Side-chain preferences of a minibinder against a bacterial DUF35 domain-containing protein

The binder covers a surface of the target, a bacterial DUF35 domain-containing protein, made up of a β-strand edge, an adjoining sheet face, and a neighboring patch of helix and loop. Aromatic and aliphatic side chains share this surface with several charged ones.

Target sequence: MSEVRIGSLSPEAYFSEALRAGRLEVQMCRSCGLSFFFPRTHCTHCRSQEYAWRPMRTGATLYSYSEIPATPQAPARNVILADMDEGFRMMSTLLDEGELRIGMRLTARPDPQRARVVFGPEAP

Starting minibinder, 63 residues: QLHMNFAGKIRARYAIKSKEEAEEAIRMTQFALRMARRAGNKDAMRAYRLVLRDLRIVLKLFQ

Backbone model:
């Protein structure tokens, strides 16, 4: 992926392009030091527009889930809410799972092909 | 814990305890849908639309 100037992309576009490059990043406010999500121009805590992108902590805990059964047109899949160790909640999907159990530990990772975050069970 | 079965199509375990949590979950689903649309991920878009519909029903339970 070509290097892109942070100031020239919207926060959502930057987040997406970072994922395409295999990077899972989060905004951290330079004024109050807290991370915030989802990608946006102002800190949700102090409203400062001064932030930096940095690697997101990838540990998480399963908070809730929806299981969507297979149809002739689509395989079975799920949608989860994960409580990130980073301090916010994120919605996506859990891959390579056995049984889903609320409270199980997860690891987030980028899925470059689809420019998304995905989760797996915490590796041994 | 709130269990929802949307028209027999999904099985859900929502740990949503308040109006505020339901509203947050809706915003998160809307974000996920925008990202899926940006990526052209039609299967994810369909999944998020189902979840969004379900969460709007959940929100009404707190109103």
């Amino acid at each position: 992926m070509s290097e892109v100037r942070i100031g020239s992309l919207s926060p959502e576009a930057y987040f997406s392009e970072a994922l395409r490059a295999g990077r899972l990043e989060v905004q951290m406010c330079r004024s109050c030091g807290l991370s915030f999500f989802f990608p946006r121009t102002h800190c949700t805590h102090c409203r400062s527009q001064e932030y930096a992108w940095r690697p997101m902590r990838t540990g998480a805990t399963l908070y809730s889930y929806s299981e969507i059964p297979a149809t002739p047109q689509a395989p079975a899949r799920n949608v989860i809410l994960a409580d990130m160790d980073e301090g916010f909640r994120m919605m996506s999907t859990l891959l390579d799972e056995g049984e889903l159990r609320i409270g199980m530990r997860l690891t987030a990772r980028p899925d470059p092909q689809r420019a998304r975050v995905v989760f797996g069970p915490e590796a041994p | 814990q709130l269990h929802m079965n949307f028209a027999g199509k999904i099985r859900a375990r929502y740990a949503i305890k308040s109006k505020e949590e339901a509203e947050e979950a809706i915003r998160m689903t809307q974000f996920a849908l925008r990202m899926a649309r940006r990526a052209g991920n039609k299967d994810a878009m369909r999944a998020y639309r189902l979840v969004l519909r379900d969460l709007r029903i959940v929100l009404k339970l707190f109103q």

Every structure and binding outcome described here comes from computation, and none has been measured in an experiment.

In the starting design, the binder's second strand pairs with the target's backbone at Y65 and E67. The binder's first helix lies across target F15, F38 and M91, with salt bridges to target E12 and R89, while its second helix rests against target I68, V79 and M91. Each round makes one mutation in the binder and compares the result with the running best, which at first is the starting design.

Round 1. V51M is a far poorer predicted binder than the starting design. Valine at this position in the second helix sits against target V79, and methionine does too. Elsewhere, binder A32 loses its contact with target M91, binder N41 meets target R114, and binder R46 comes close to the like-charged target R77. The longer side chain may not fit the space, shifting the helices on the target. Valine stays.

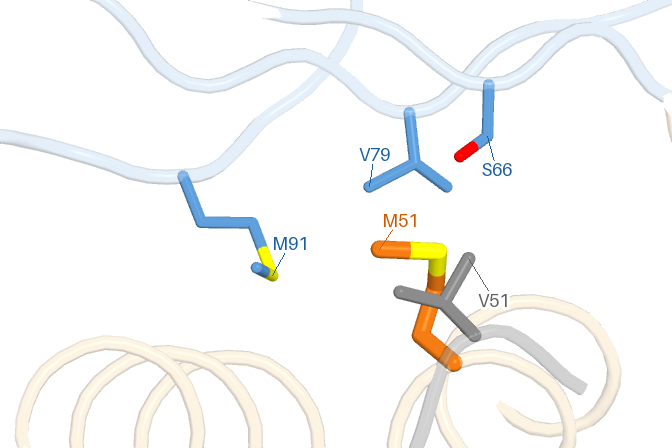
V51M is shown with target S66, V79 and M91, with the old side chain in gray, the new one in orange and target residues in blue. Dashes in these pictures mark polar contacts in a single prediction; a bond that most other predictions lack is treated as absent in the text.

Round 2. Y48W is predicted to weaken binding severely. The tyrosine, also in the second helix, lies against target V79 and M91. The tryptophan variant cannot be placed reliably on the target, so there are no new contacts to interpret. One plausible reading is that the indole is too bulky for this part of the sheet face. The starting design remains the running best.

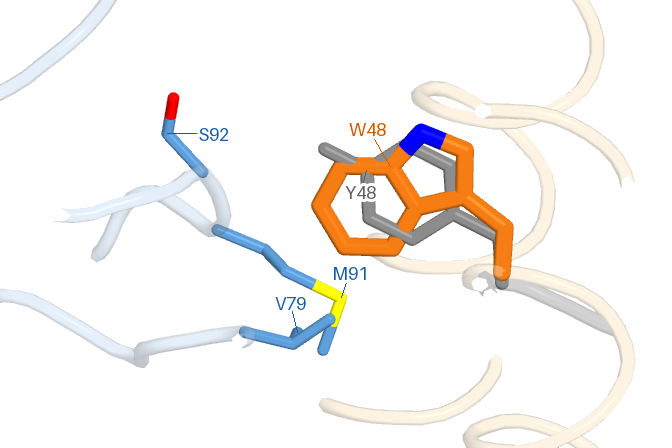
Y48W is shown with target V79, M91 and S92.

Round 3. M28N outperforms the starting design in silico. Methionine in the first helix touches target F38 and R89. Asparagine keeps the F38 contact, adds target L81, M90 and M91, and hydrogen-bonds to the backbone of target R89 and M91. Binder Q1 also settles against target I102. A short amide can satisfy backbone groups along a strand in a way methionine cannot, and this, with a closer fit, probably accounts for the gain. M28N is carried forward as the running best.

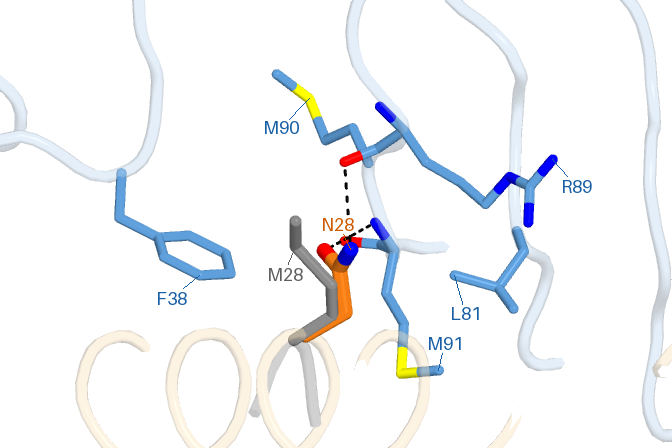
M28N is shown with target F38, L81, R89, M90 and M91.

Round 4. R46Y leaves predicted binding about where it was. The arginine, in the second helix, has no consistent partner on the target, and tyrosine only grazes target R77. The position seems too peripheral for the exchange of a charge for a ring to matter, and the mutation is not kept.

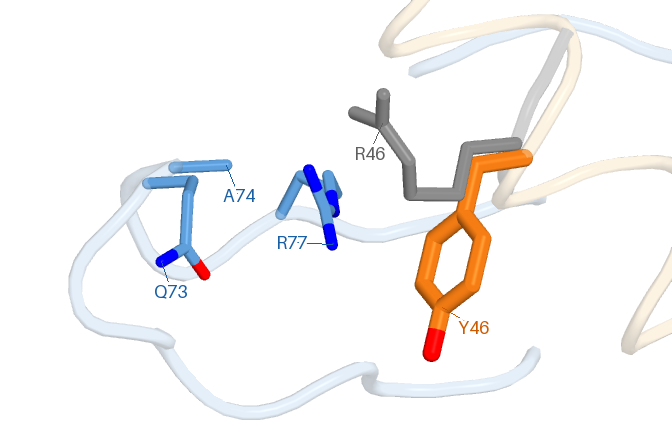
R46Y is shown with target Q73, A74 and R77.

Round 5. K9F is computed to be strongly unfavorable. Lysine in the second strand brushes target I68 and P69, whereas phenylalanine finds no lasting contact. Farther away, binder N28 loses its hydrogen bonds to the backbone of target R89 and M91, and binder Q1 loses its packing against target I102. These distant losses suggest that the ring disturbs the strand or the seating of the whole binder while burying nothing against the target. M28N remains the running best.

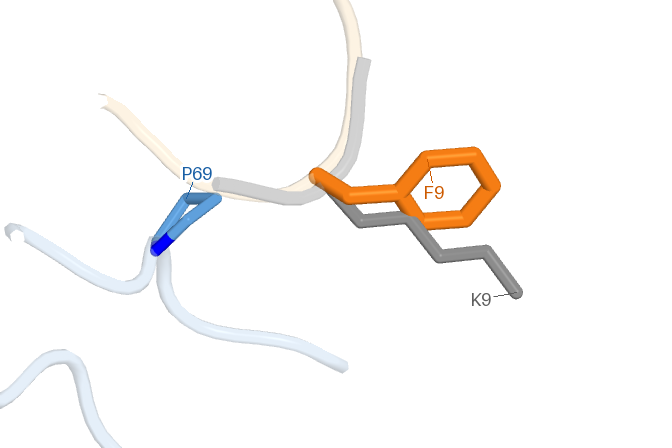
K9F is shown with target P69.

Round 6. R13Y underperforms the running best in silico by a wide margin. Like arginine, tyrosine in this second-strand position rests against target Y65 and pairs with its backbone, so the local contacts do not explain the result. As in round 5, binder N28 loses its hydrogen bonds to the target backbone and binder Q1 its packing against target I102, which may point to a change in overall seating. Arginine is retained.

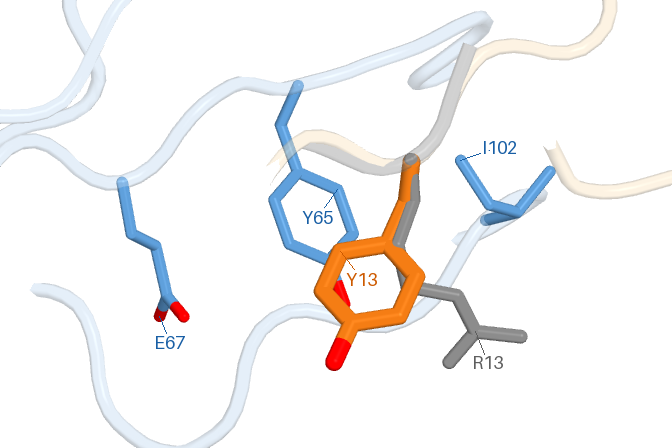
R13Y is shown with target Y65, E67 and I102.

Round 7. R38K is computed to be roughly neutral. Arginine in the first helix forms a salt bridge with target E12, and lysine forms the same bridge. Either positive side chain appears able to serve the glutamate, and the running best does not change.

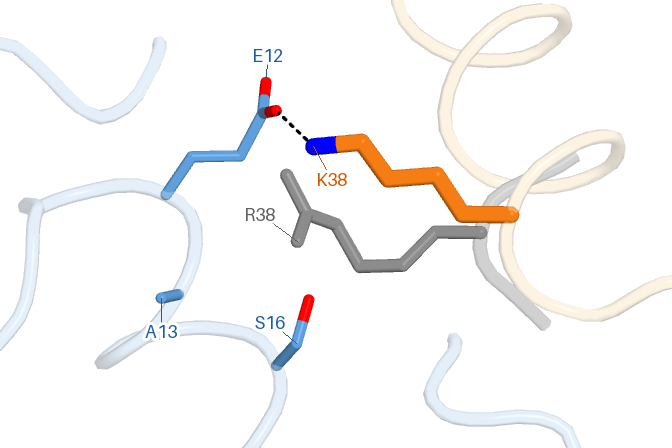
R38K is shown with target E12, A13 and S16.

Round 8. A44D is predicted to strengthen binding. Alanine in the second helix makes no sustained contact, but aspartate forms salt bridges with target R77 and R116. The neighboring binder D43 also pairs with target R77, and binder A15 gains a backbone hydrogen bond to target S64. In exchange, binder N28 loses its hydrogen bond to target M91 and binder R38 its salt bridge to target E12. Placing a carboxylate beside the target's arginines seems to outweigh those losses. The running best becomes M28N/A44D.

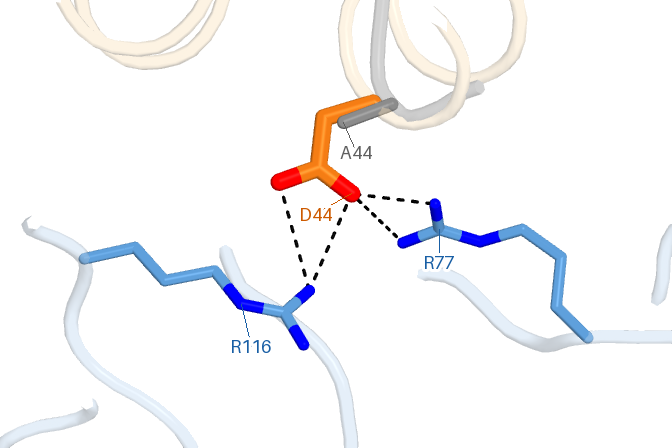
A44D is shown with target R77 and R116.

Round 9. E24D performs about as well as the running best in silico. Glutamate in the first helix reaches target R89 for a salt bridge, while the shorter aspartate makes only marginal contact. Binder A15 also loses its bond to target S64, but binder N28 regains packing against target M90 and M91 and its hydrogen bond to the M91 backbone. The gains and losses may cancel. Glutamate stays.

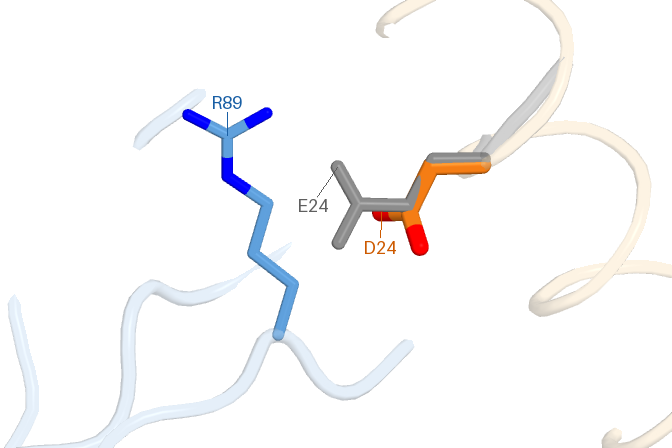
E24D is shown with target R89.

Round 10. A39P is expected neither to help nor to hurt. Alanine and proline both lie at the fringe of target R20, R114 and A115, and the one contact lost is the bond from binder A15 to target S64. Proline usually disrupts a helix, and it may be tolerated here because the position is near the end of the first helix. It is not carried forward.

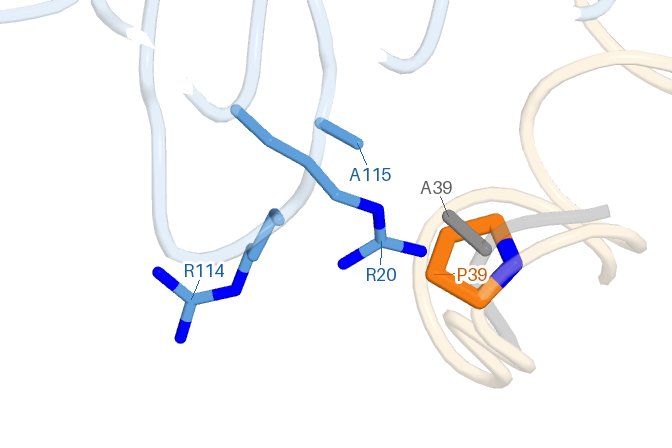
A39P is shown with target R20, R114 and A115.

Round 11. R38H makes little difference to predicted binding. In the running best, the arginine leans on target E12 and A13 without a salt bridge, and histidine holds no stable contact at all. That these contacts can go at no clear cost suggests that they contribute little. The running best is still M28N/A44D.

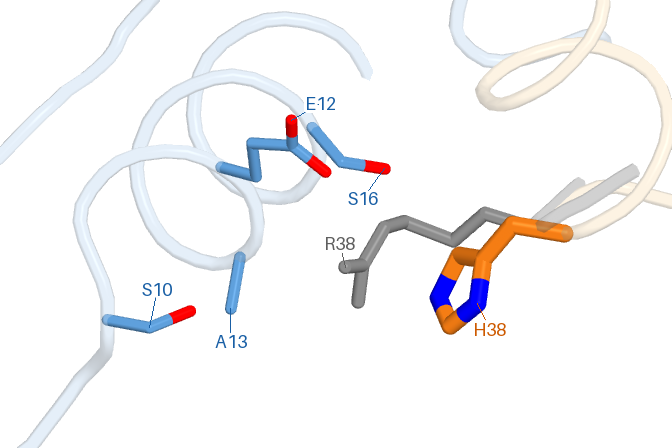
R38H is shown with target S10, E12, A13 and S16.

Round 12. I10E is about as good a predicted binder as the running best. Isoleucine in the second strand lies against target I68, and glutamate gives up that contact. Hydrogen bonds from binder R11, Y14 and A15 to target E67, S66 and S64, respectively, also disappear, while binder F6 comes to rest on target S66. The contacts do not explain why so much loosening along the strand costs so little. The mutation is left behind.

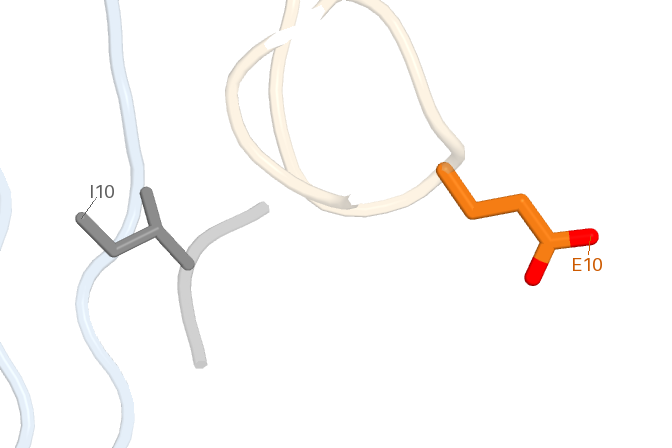
I10E is shown with the old binder laid onto the new pose, and no target residue is near enough to be drawn.

Round 13. Y48F has no clear effect on predicted binding. Phenylalanine covers target V79 and M91 just as tyrosine does, so the hydroxyl looks dispensable. Together with round 2, this suggests that the site suits a six-membered ring and has little room for a larger one. Tyrosine is retained.

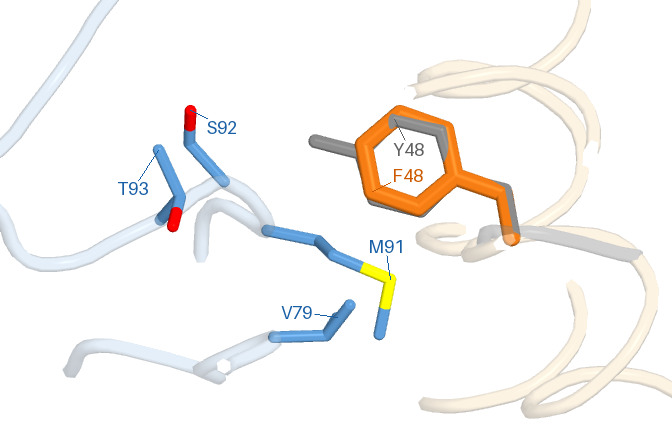
Y48F is shown with target V79, M91, S92 and T93.

Round 14. Q1H comes out level with the running best in silico. Both glutamine and histidine at the binder's N-terminus make only glancing contact with target I102. A terminal loop residue is likely to be mobile, which would fit the lack of preference. Glutamine stays.

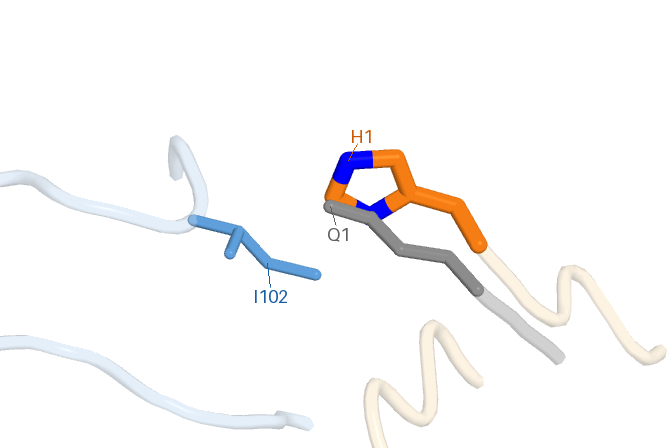
Q1H is shown with target I102.

Round 15. F31I is predicted to leave binding about the same. Phenylalanine in the first helix spans target E12, F15, F37, F38 and P39, whereas isoleucine reaches only F38. Binder M35 now meets target P39, binder R38 recovers its salt bridge with target E12, and binder D43 gains a backbone hydrogen bond to target R77. Meanwhile, binder E21 loses its bonds to target Y63 and R89, and binder A15 its bond to target S64. The interface appears to rearrange enough to compensate for the smaller side chain. The running best keeps phenylalanine.

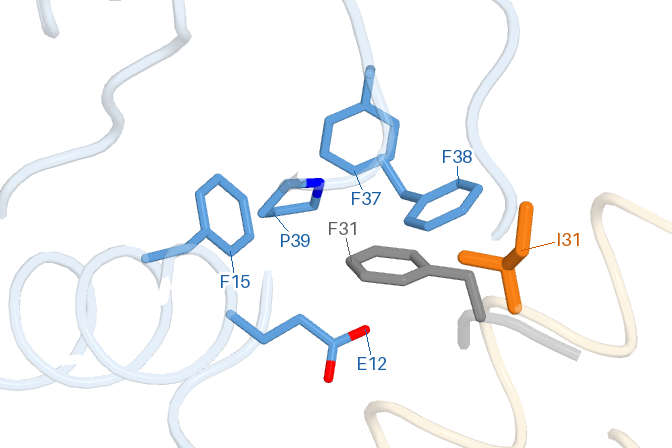
F31I is shown with target E12, F15, F37, F38 and P39.

Round 16. R38Y is computed to be neither favorable nor unfavorable. Where arginine touches target E12 and A13, tyrosine lies along target A13 and S16 and hydrogen-bonds to target E17. Binder N28 also regains its bond to the backbone of target M91. With arginine, lysine, histidine and tyrosine all faring alike, this position seems to exchange contacts freely without much depending on them. The mutation is not adopted.

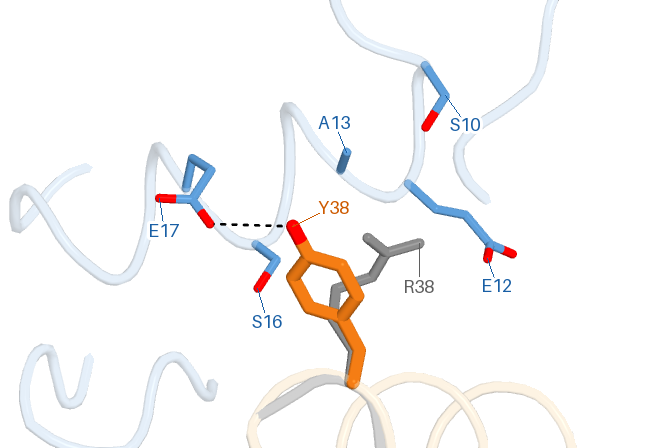
R38Y is shown with target S10, E12, A13, S16 and E17.

Round 17. K9G is a better predicted binder than the running best. Lysine skims target I68 and P69, and glycine is just as lightly engaged, with target E67 and P69. Binder Y14 gains packing against target S64, while binder L50 loses its contact with target I68. Direct contacts at position 9 do not account for the gain. Given the result with phenylalanine in round 5, a reasonable inference is that less bulk and more backbone freedom help the strand settle along the target. K9G is carried forward.

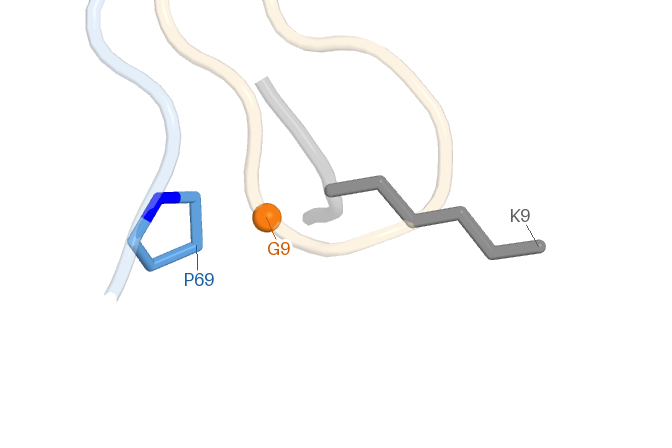
K9G is shown with target P69.

The best design overall is K9G/M28N/A44D. It is a far better predicted binder than the starting design, and its interface is modelled with confidence.

Final sequence: QLHMNFAGGIRARYAIKSKEEAEEAIRNTQFALRMARRAGNKDDMRAYRLVLRDLRIVLKLFQ

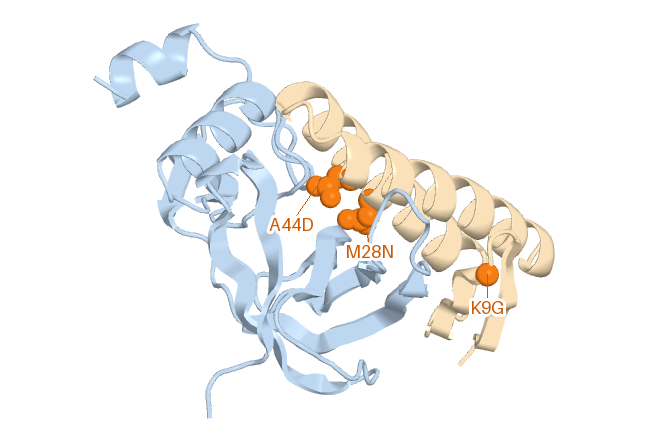
The whole final complex is shown with the target in pale blue, the binder in pale orange and the side chains that differ from the start as orange spheres.

The predictions favor a binder that pairs a strand with the target's strand edge and fits two helices closely over the adjoining surface. Along the strand, binder R11 and R13 make the backbone pairing with target E67 and Y65, supported by binder Y14 and A15. Glycine is the best residue tried at binder position 9, and arginine is much preferred to tyrosine at 13.

On the sheet face, the predictions favor compact side chains. Asparagine at binder position 28 sits against target F38 and L81, although its hydrogen bonds to the target backbone come and go and are not seen in the final model. Target V79 and M91 are best covered by valine at binder position 51 and tyrosine or phenylalanine at 48. The basic patch of target R77 and R116 favors aspartate at binder position 44, assisted by binder D43. In the final model, binder E21 and E24 also pair with target R89, and binder R34 and R38 with target E12.

Binder positions 1, 10, 24, 31, 38, 39 and 46 tolerate the mutations tried, even where visible contacts are lost. What the predictions argue against is an aromatic ring at binder position 9 or 13, as in K9F and R13Y, and extra bulk over target V79 and M91, as in Y48W and V51M.